An exposed stretch of strand poses a mixed chemical problem: its backbone needs hydrogen-bond partners, while its side chains place greasy surface right beside charge. This site on a TenA/THI-4 family protein from Alphaproteobacteria presented such a stretch, flanked by a helix and loops, and the binder was a nanobody.

Target sequence: MQDEDIKLLRRIAAGGGRKYTAGNIDRSRYDRLVDLGWLTPFKTNISDVEYHVTEKGRATSTANVHD

Starting nanobody: DVQLVESGGGLVQAGGSLRLSCAASGFPFSDDNLYWGRQAPGKGREWVSGINTDPSRTAYAKSVKGRFTISRDNAKNTLYLQMNNLKPEDTALYYCARPKNLSAMSLYWGQGTQVTVSS

Co-folded model of the target and the binder:
Amino acid sequence: MQDEDIKLLRRIAAGGGRKYTAGNIDRSRYDRLVDLGWLTPFKTNISDVEYHVTEKGRATSTANVHD
Amino acid sequence: DVQLVESGGGLVQAGGSLRLSCAASGFPFSDDNLYWGRQAPGKGREWVSGINTDPSRTAYAKSVKGRFTISRDNAKNTLYLQMNNLKPEDTALYYCARPKNLSAMSLYWGQGTQVTVSS
Repeated sequence: MQDEDIKLLRRIAAGGGRKYTAGNIDRSRYDRLVDLGWLTPFKTNISDVEYHVTEKGRATSTANVHD
Repeated sequence: DVQLVESGGGLVQAGGSLRLSCAASGFPFSDDNLYWGRQAPGKGREWVSGINTDPSRTAYAKSVKGRFTISRDNAKNTLYLQMNNLKPEDTALYYCARPKNLSAMSLYWGQGTQVTVSS
């Protein structure tokens, strides 16, 4: 669960810190990262959301797992 | 306890301007991205514009870009939409919105304010 969350966070961070999502999709994995404070959702139209990595999310994406 | 109350709508001639306001209460206004949407009779709801918290980002539907300007005053808990060069196609009930929960697709909408643009 959390390993997949960190993997998704790192993928979005590596792709420029934004992830555009279109239409009627399952957003549960993104909503979880929003709840953790790692992403902020920004709707770009009625059906689409662009997620942006927060300062907390960027710090988490680069953190060593042993700490 | 969340309230979003739109005002500033009315009847205006094509080419004219209106400024919509959305007065907000019952939540930490400055923490939310905010949006305007509209719905013309017999049509689905259309997203119009969005603004982030600080605000450093705005977004607009293609049909209104260059004519409409979204803004917010966090000290007054108020969201605005300046509408210039209005067209009959802009005739609609205009709503402001905030996130309802963690899901980006769940929005809390106000009651709306009517904008009618005559040719």

All structures and outcomes here were computed by a model, and none was measured in an experiment. Residues are numbered sequentially along each chain, without an antibody numbering scheme.

In the starting model, binder N33 and Y35 in CDR1 hydrogen-bonded to the backbone of target P41 and K43, respectively. The binder's framework W47 lay along target K43 to I46, and its W109 also met I46. In CDR2, binder R57 formed a salt bridge with target E50, while CDR3 reached target R27, D35 and V49, among others. Each variant was made from, and compared with, the best design so far, called the reference.

Changing G to E at position 50 of the binder was predicted to weaken binding. This CDR2 glycine had only grazed target F42, and the variant could not be placed on the target with confidence. A charged side chain may fit poorly so close to an aromatic ring, for lack of either room or water.

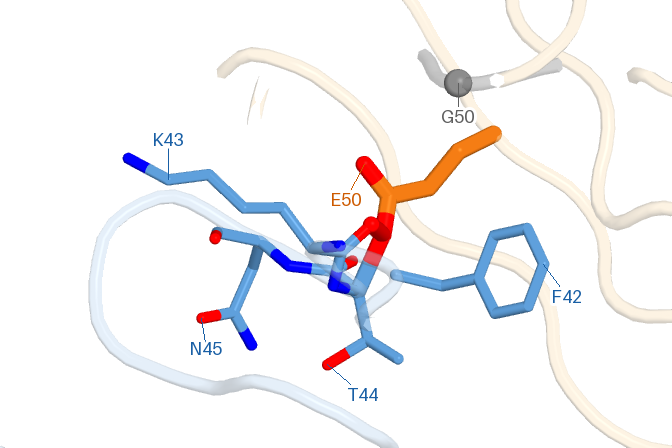
G to E at binder position 50, with the old residue in gray, the new in orange, and target F42, K43, T44 and N45 in blue. Only one of the repeated predictions is pictured each time, with dashes for its possible hydrogen bonds; some don't hold up in repeat predictions, and the text doesn't count them.

A variant pairing N to I at position 33 with M to Q at position 105 was predicted to destabilize the complex. Binder N33 had bonded to the target backbone and touched F42, while binder M105 had rested against target R27 and S47. No reliable pose emerged. Isoleucine cannot make a side-chain hydrogen bond and glutamine is more polar than methionine, so either could have been responsible.

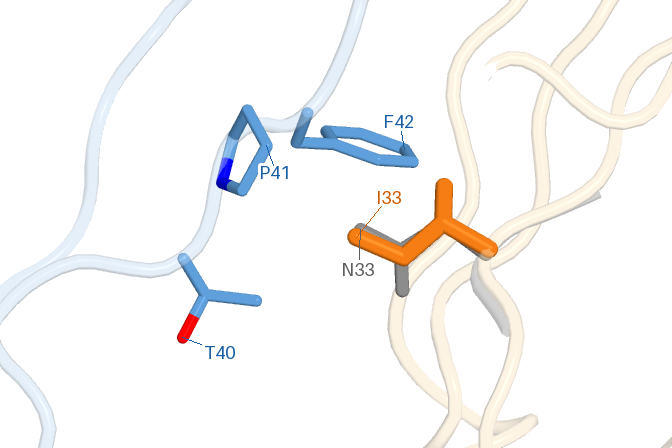
N to I at position 33, overlaid on the reference pose, with target T40, P41 and F42.

Y to W at position 35, R to Q at position 57 and A to Y at position 59 together weakened predicted binding. Binder Y35 and A59 had both contacted target F42, and larger rings might have crowded it. Glutamine also lacked the charge for the salt bridge to target E50. The variant's placement was too uncertain to check these ideas.

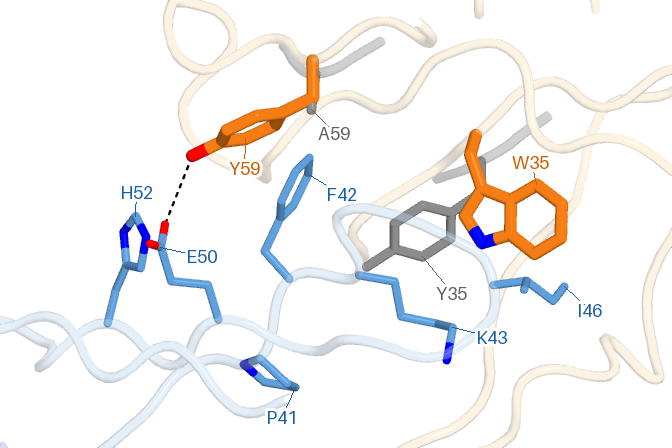
Y to W at position 35 and A to Y at position 59, with target residues including P41, F42 and K43.

The complex was predicted to be less stable with N to M at position 33, R to K at position 57 and M to Y at position 105. The new contacts were unresolved. Lysine kept the charge facing target E50, though without the flat guanidinium group that might have suited target H52. Losing the polar side chain near target P41, or adding a rigid ring near target R27, could equally have mattered.

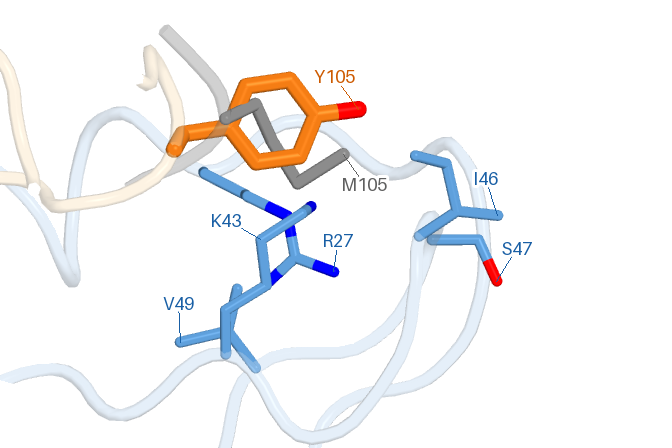
M to Y at position 105, with target R27, K43, I46, S47 and V49.

On its own, A to P at position 104 left predicted binding essentially unchanged. Proline in this CDR3 position sat against target P41 and V49 just as alanine had, suggesting that the hydrophobic patch accepted either compact residue. The starting design remained the reference.

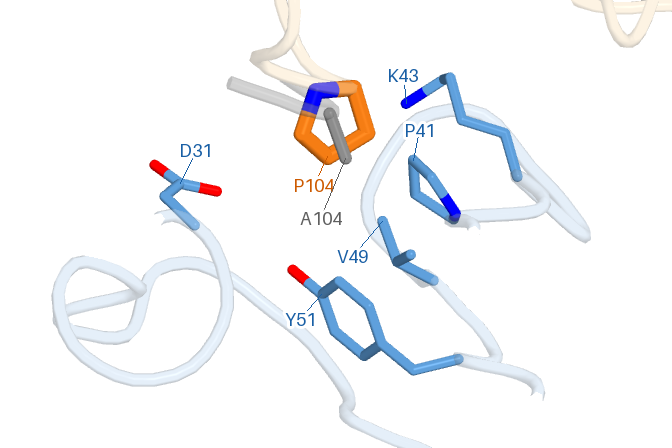
A to P at position 104, with target residues including P41, V49 and Y51.

Combining R to G at position 57, S to P at position 103 and L to F at position 107 was predicted to weaken binding. Glycine left nothing to pair with target E50 or lean on target H52. In CDR3, binder S103 had brushed target D31 and binder L107 had met target K43. Without a trustworthy pose, the missing salt bridge was only one plausible cause.

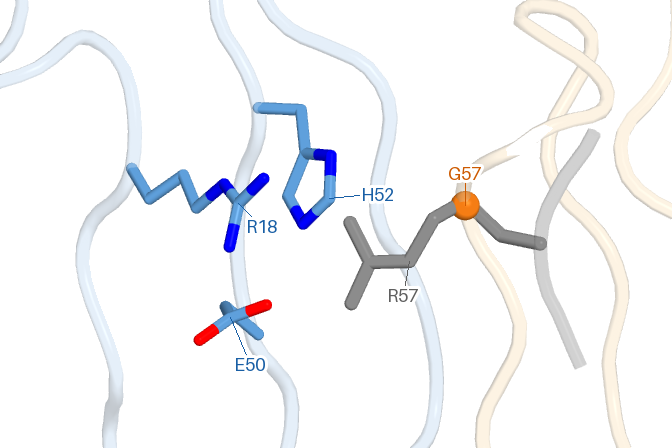
R to G at position 57, with target R18, E50 and H52.

N to S at position 33, together with L to R at position 102, was predicted to strengthen binding. Serine preserved the hydrogen bond to the backbone of target P41 and the contact with F42. Leucine had packed against target D35, whereas arginine only skimmed V34, D35 and P41, although its charge may have suited that acidic helix. Binder A59 gained target T44, and binder M105 lost target S47. Neither mutation could be credited alone, and both entered the reference.

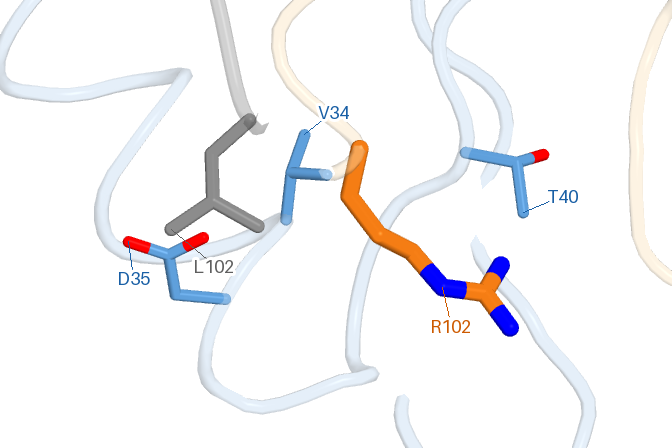
L to R at position 102, with target V34, D35 and T40.

With Y to L at position 35 and I to L at position 51, the complex was predicted to be greatly destabilized. Binder Y35 had packed against target F42 and K43 and bonded to the K43 backbone, while binder I51 had hardly reached F42. The variant had no dependable pose, but losing tyrosine's ring and hydroxyl seemed the likelier explanation.

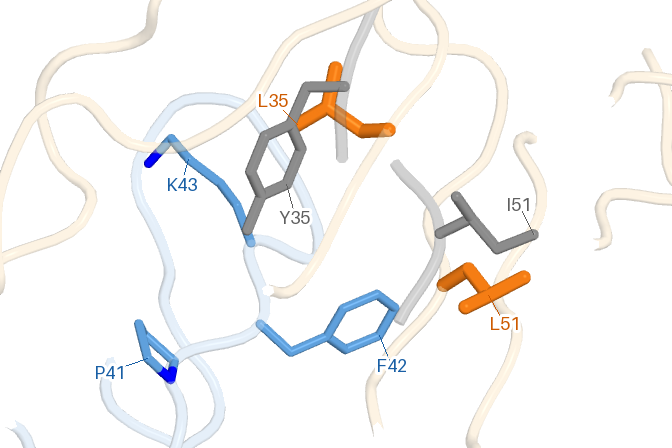
Y to L at position 35 and I to L at position 51, with target P41, F42 and K43.

R to I at position 57, A to D at position 59 and A to V at position 104 were jointly predicted to weaken binding. The new arrangement was uncertain. Isoleucine could not keep the salt bridge to target E50, aspartate put a charge where alanine had touched target F42 and T44, and valine added a branch beside target P41 and V49. Any of these might have contributed.

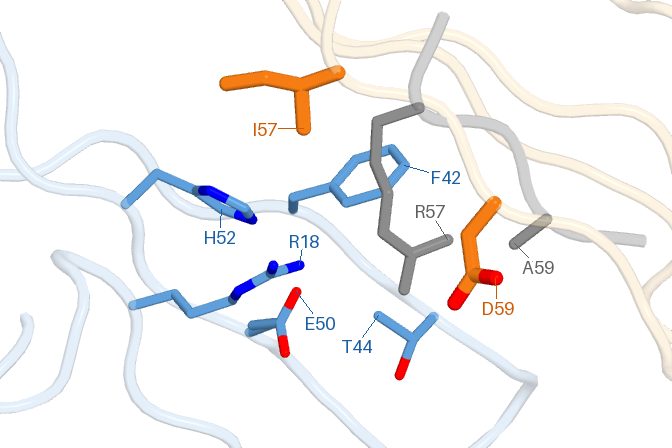
R to I at position 57 and A to D at position 59, with target residues including F42, T44 and E50.

G to F at position 50 plus R to A at position 102 gave much weaker predicted binding. Alanine removed the positive charge near target D35, and phenylalanine put a large ring where glycine had approached target F42. No pose was convincing, but the earlier glutamate result suggested that binder position 50 had little space for a side chain.

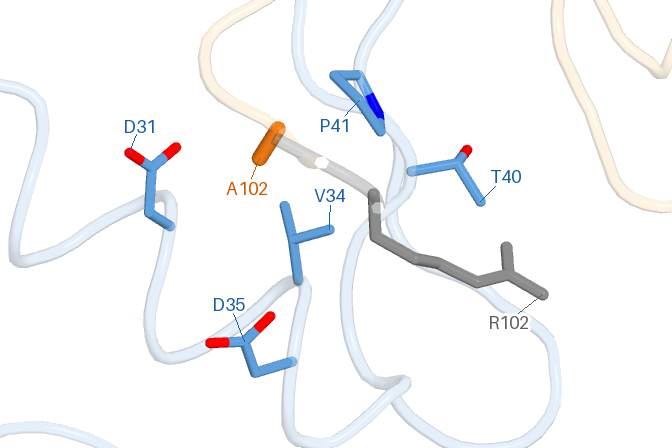
R to A at position 102, overlaid on the reference pose, with target residues including D31, V34 and D35.

Changing P to R at position 99 was predicted to stabilize the complex. This CDR3 proline had made no consistent target contact, whereas arginine lay against target P41. Binder R57, R102 and M105 gained contacts with target R18, D31 and S47, respectively, while binder R57 and A59 lost theirs with target F42. The benefit may have come from the new packing or from freeing the loop of proline's constraint. This variant became the reference.

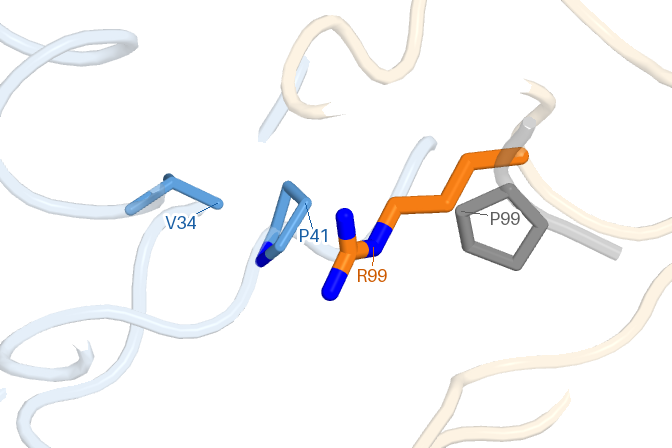
P to R at position 99, with target V34 and P41.

A variant carrying D to S at position 31, G to F at position 50 and M to T at position 105 was predicted to weaken binding sharply. Binder D31 had only grazed target T40, and binder M105 had contacted target S47. The new contacts could not be established. Phenylalanine at position 50 had again accompanied a large loss, consistent with crowding near target F42, though it was never tested alone.

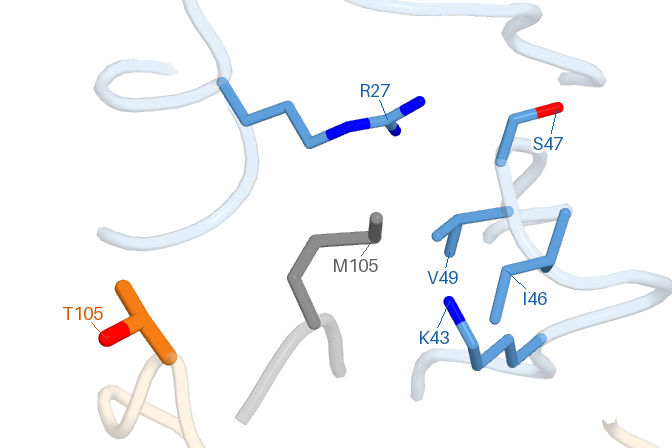
M to T at position 105, overlaid on the reference pose, with target residues including R27, S47 and V49.

R to L at position 99 and M to L at position 105 were predicted to destabilize the complex. Binder L99 still touched target P41, while binder L105 met target R27 and V49 instead of S47. However, binder A104 lost target P41 and V49, and binder R102 lost target D31. The leucines thus found partners, but apparently at the expense of their CDR3 neighbors.

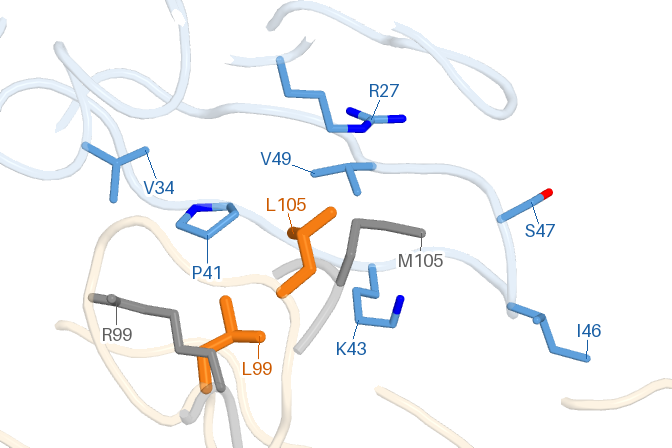
R to L at position 99 and M to L at position 105, with target residues including R27, P41 and V49.

Together, N to M at position 52, T to P at position 53 and A to P at position 104 strengthened predicted binding. In CDR2, asparagine had contacted only target F42, but the longer, nonpolar methionine spanned T40, F42 and H52. Binder P53 made a new contact with target T40, and binder A59 regained target F42. Binder P104 kept alanine's contacts and had been neutral earlier, so the CDR2 pair probably supplied the gain. All three were carried into the reference.

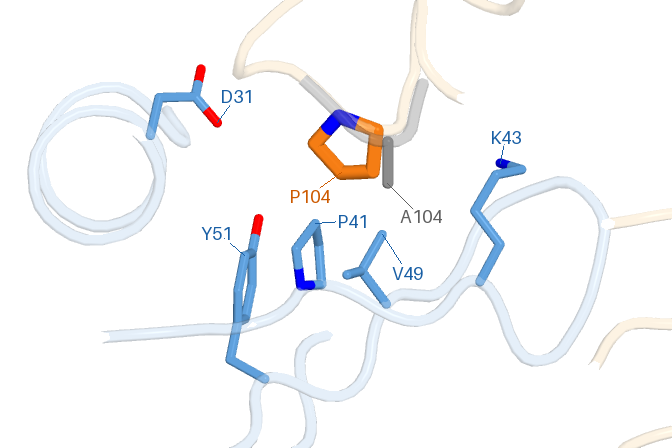
A to P at position 104, with target D31, P41, K43, V49 and Y51.

D to Y at position 32 with P to G at position 55 was predicted to stabilize the complex. Neither the CDR1 nor the CDR2 position touched the target consistently, before or after, so the contacts did not explain the result. Both mutations joined the reference.

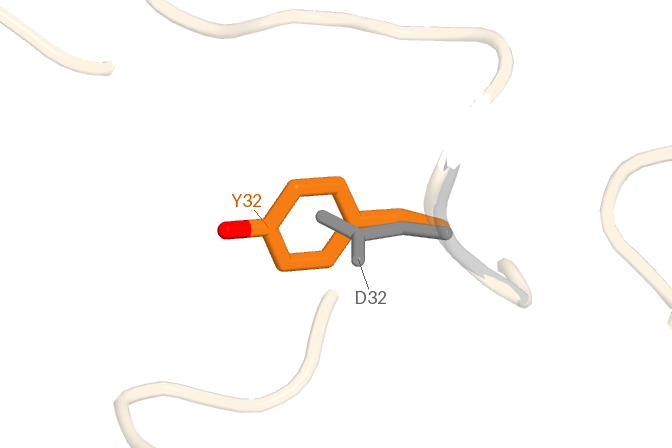
D to Y at position 32, with no target residue near enough to draw.

For Y to Q at position 35 combined with R to W at position 57, predicted binding was far weaker. Binder Y35 had bonded to the backbone of target K43, binder R57 had paired with target E50, and both had contacted target F42. The variant could not be positioned reliably. Glutamine's polarity may have been no substitute for a ring, and tryptophan offered no charge. The reference was retained.

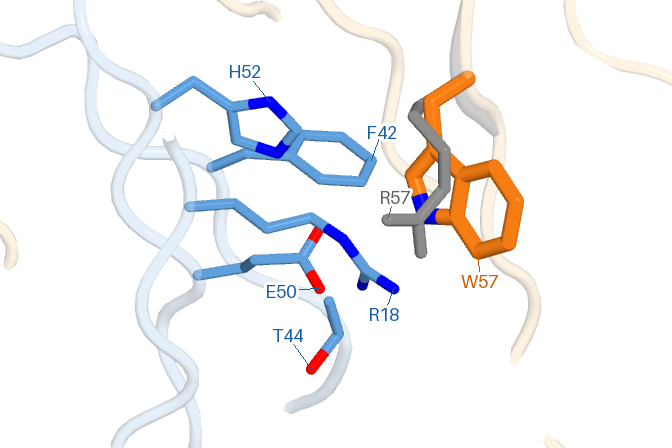
R to W at position 57, overlaid on the reference pose, with target residues including R18, F42 and E50.

The best design overall carried S33, R102, R99, M52, P53, P104, Y32 and G55, and was predicted to bind far more strongly than the starting nanobody, with a confidently modelled interface.

Final nanobody: DVQLVESGGGLVQAGGSLRLSCAASGFPFSDYSLYWGRQAPGKGREWVSGIMPDGSRTAYAKSVKGRFTISRDNAKNTLYLQMNNLKPEDTALYYCARRKNRSPMSLYWGQGTQVTVSS

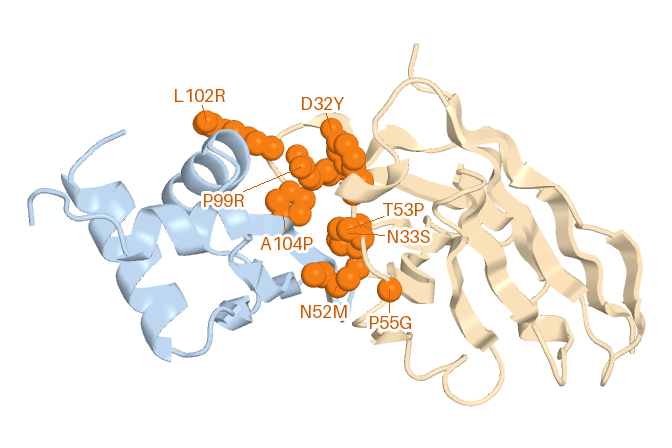
The final complex, with the target in pale blue, the binder in pale orange, and side chains that differ from the start as orange spheres.

The predictions favored a binder that satisfied the backbone of target P41 and K43 while covering the surface around F42. On the binder, that meant a small polar residue at position 33, tyrosine at 35, and nonpolar packing from M52 and P53. Framework W47 and W109 were never varied, though W47 remained a broad contact. Arginine at binder position 57 paired with target E50 despite the like charge of target R18 nearby. In CDR3, the favored residues were arginine at 99 against target P41, alanine or proline at 104 against target P41 and V49, methionine at 105 near target R27, and arginine at 102, which formed a salt bridge with target D35 in the final model.

The predictions argued against a bulky or charged replacement for binder G50. Every variant that replaced binder Y35, R57, A59 or M105, or made position 33 hydrophobic, also fared worse, although those mutations always came with others and their individual costs remained uncertain.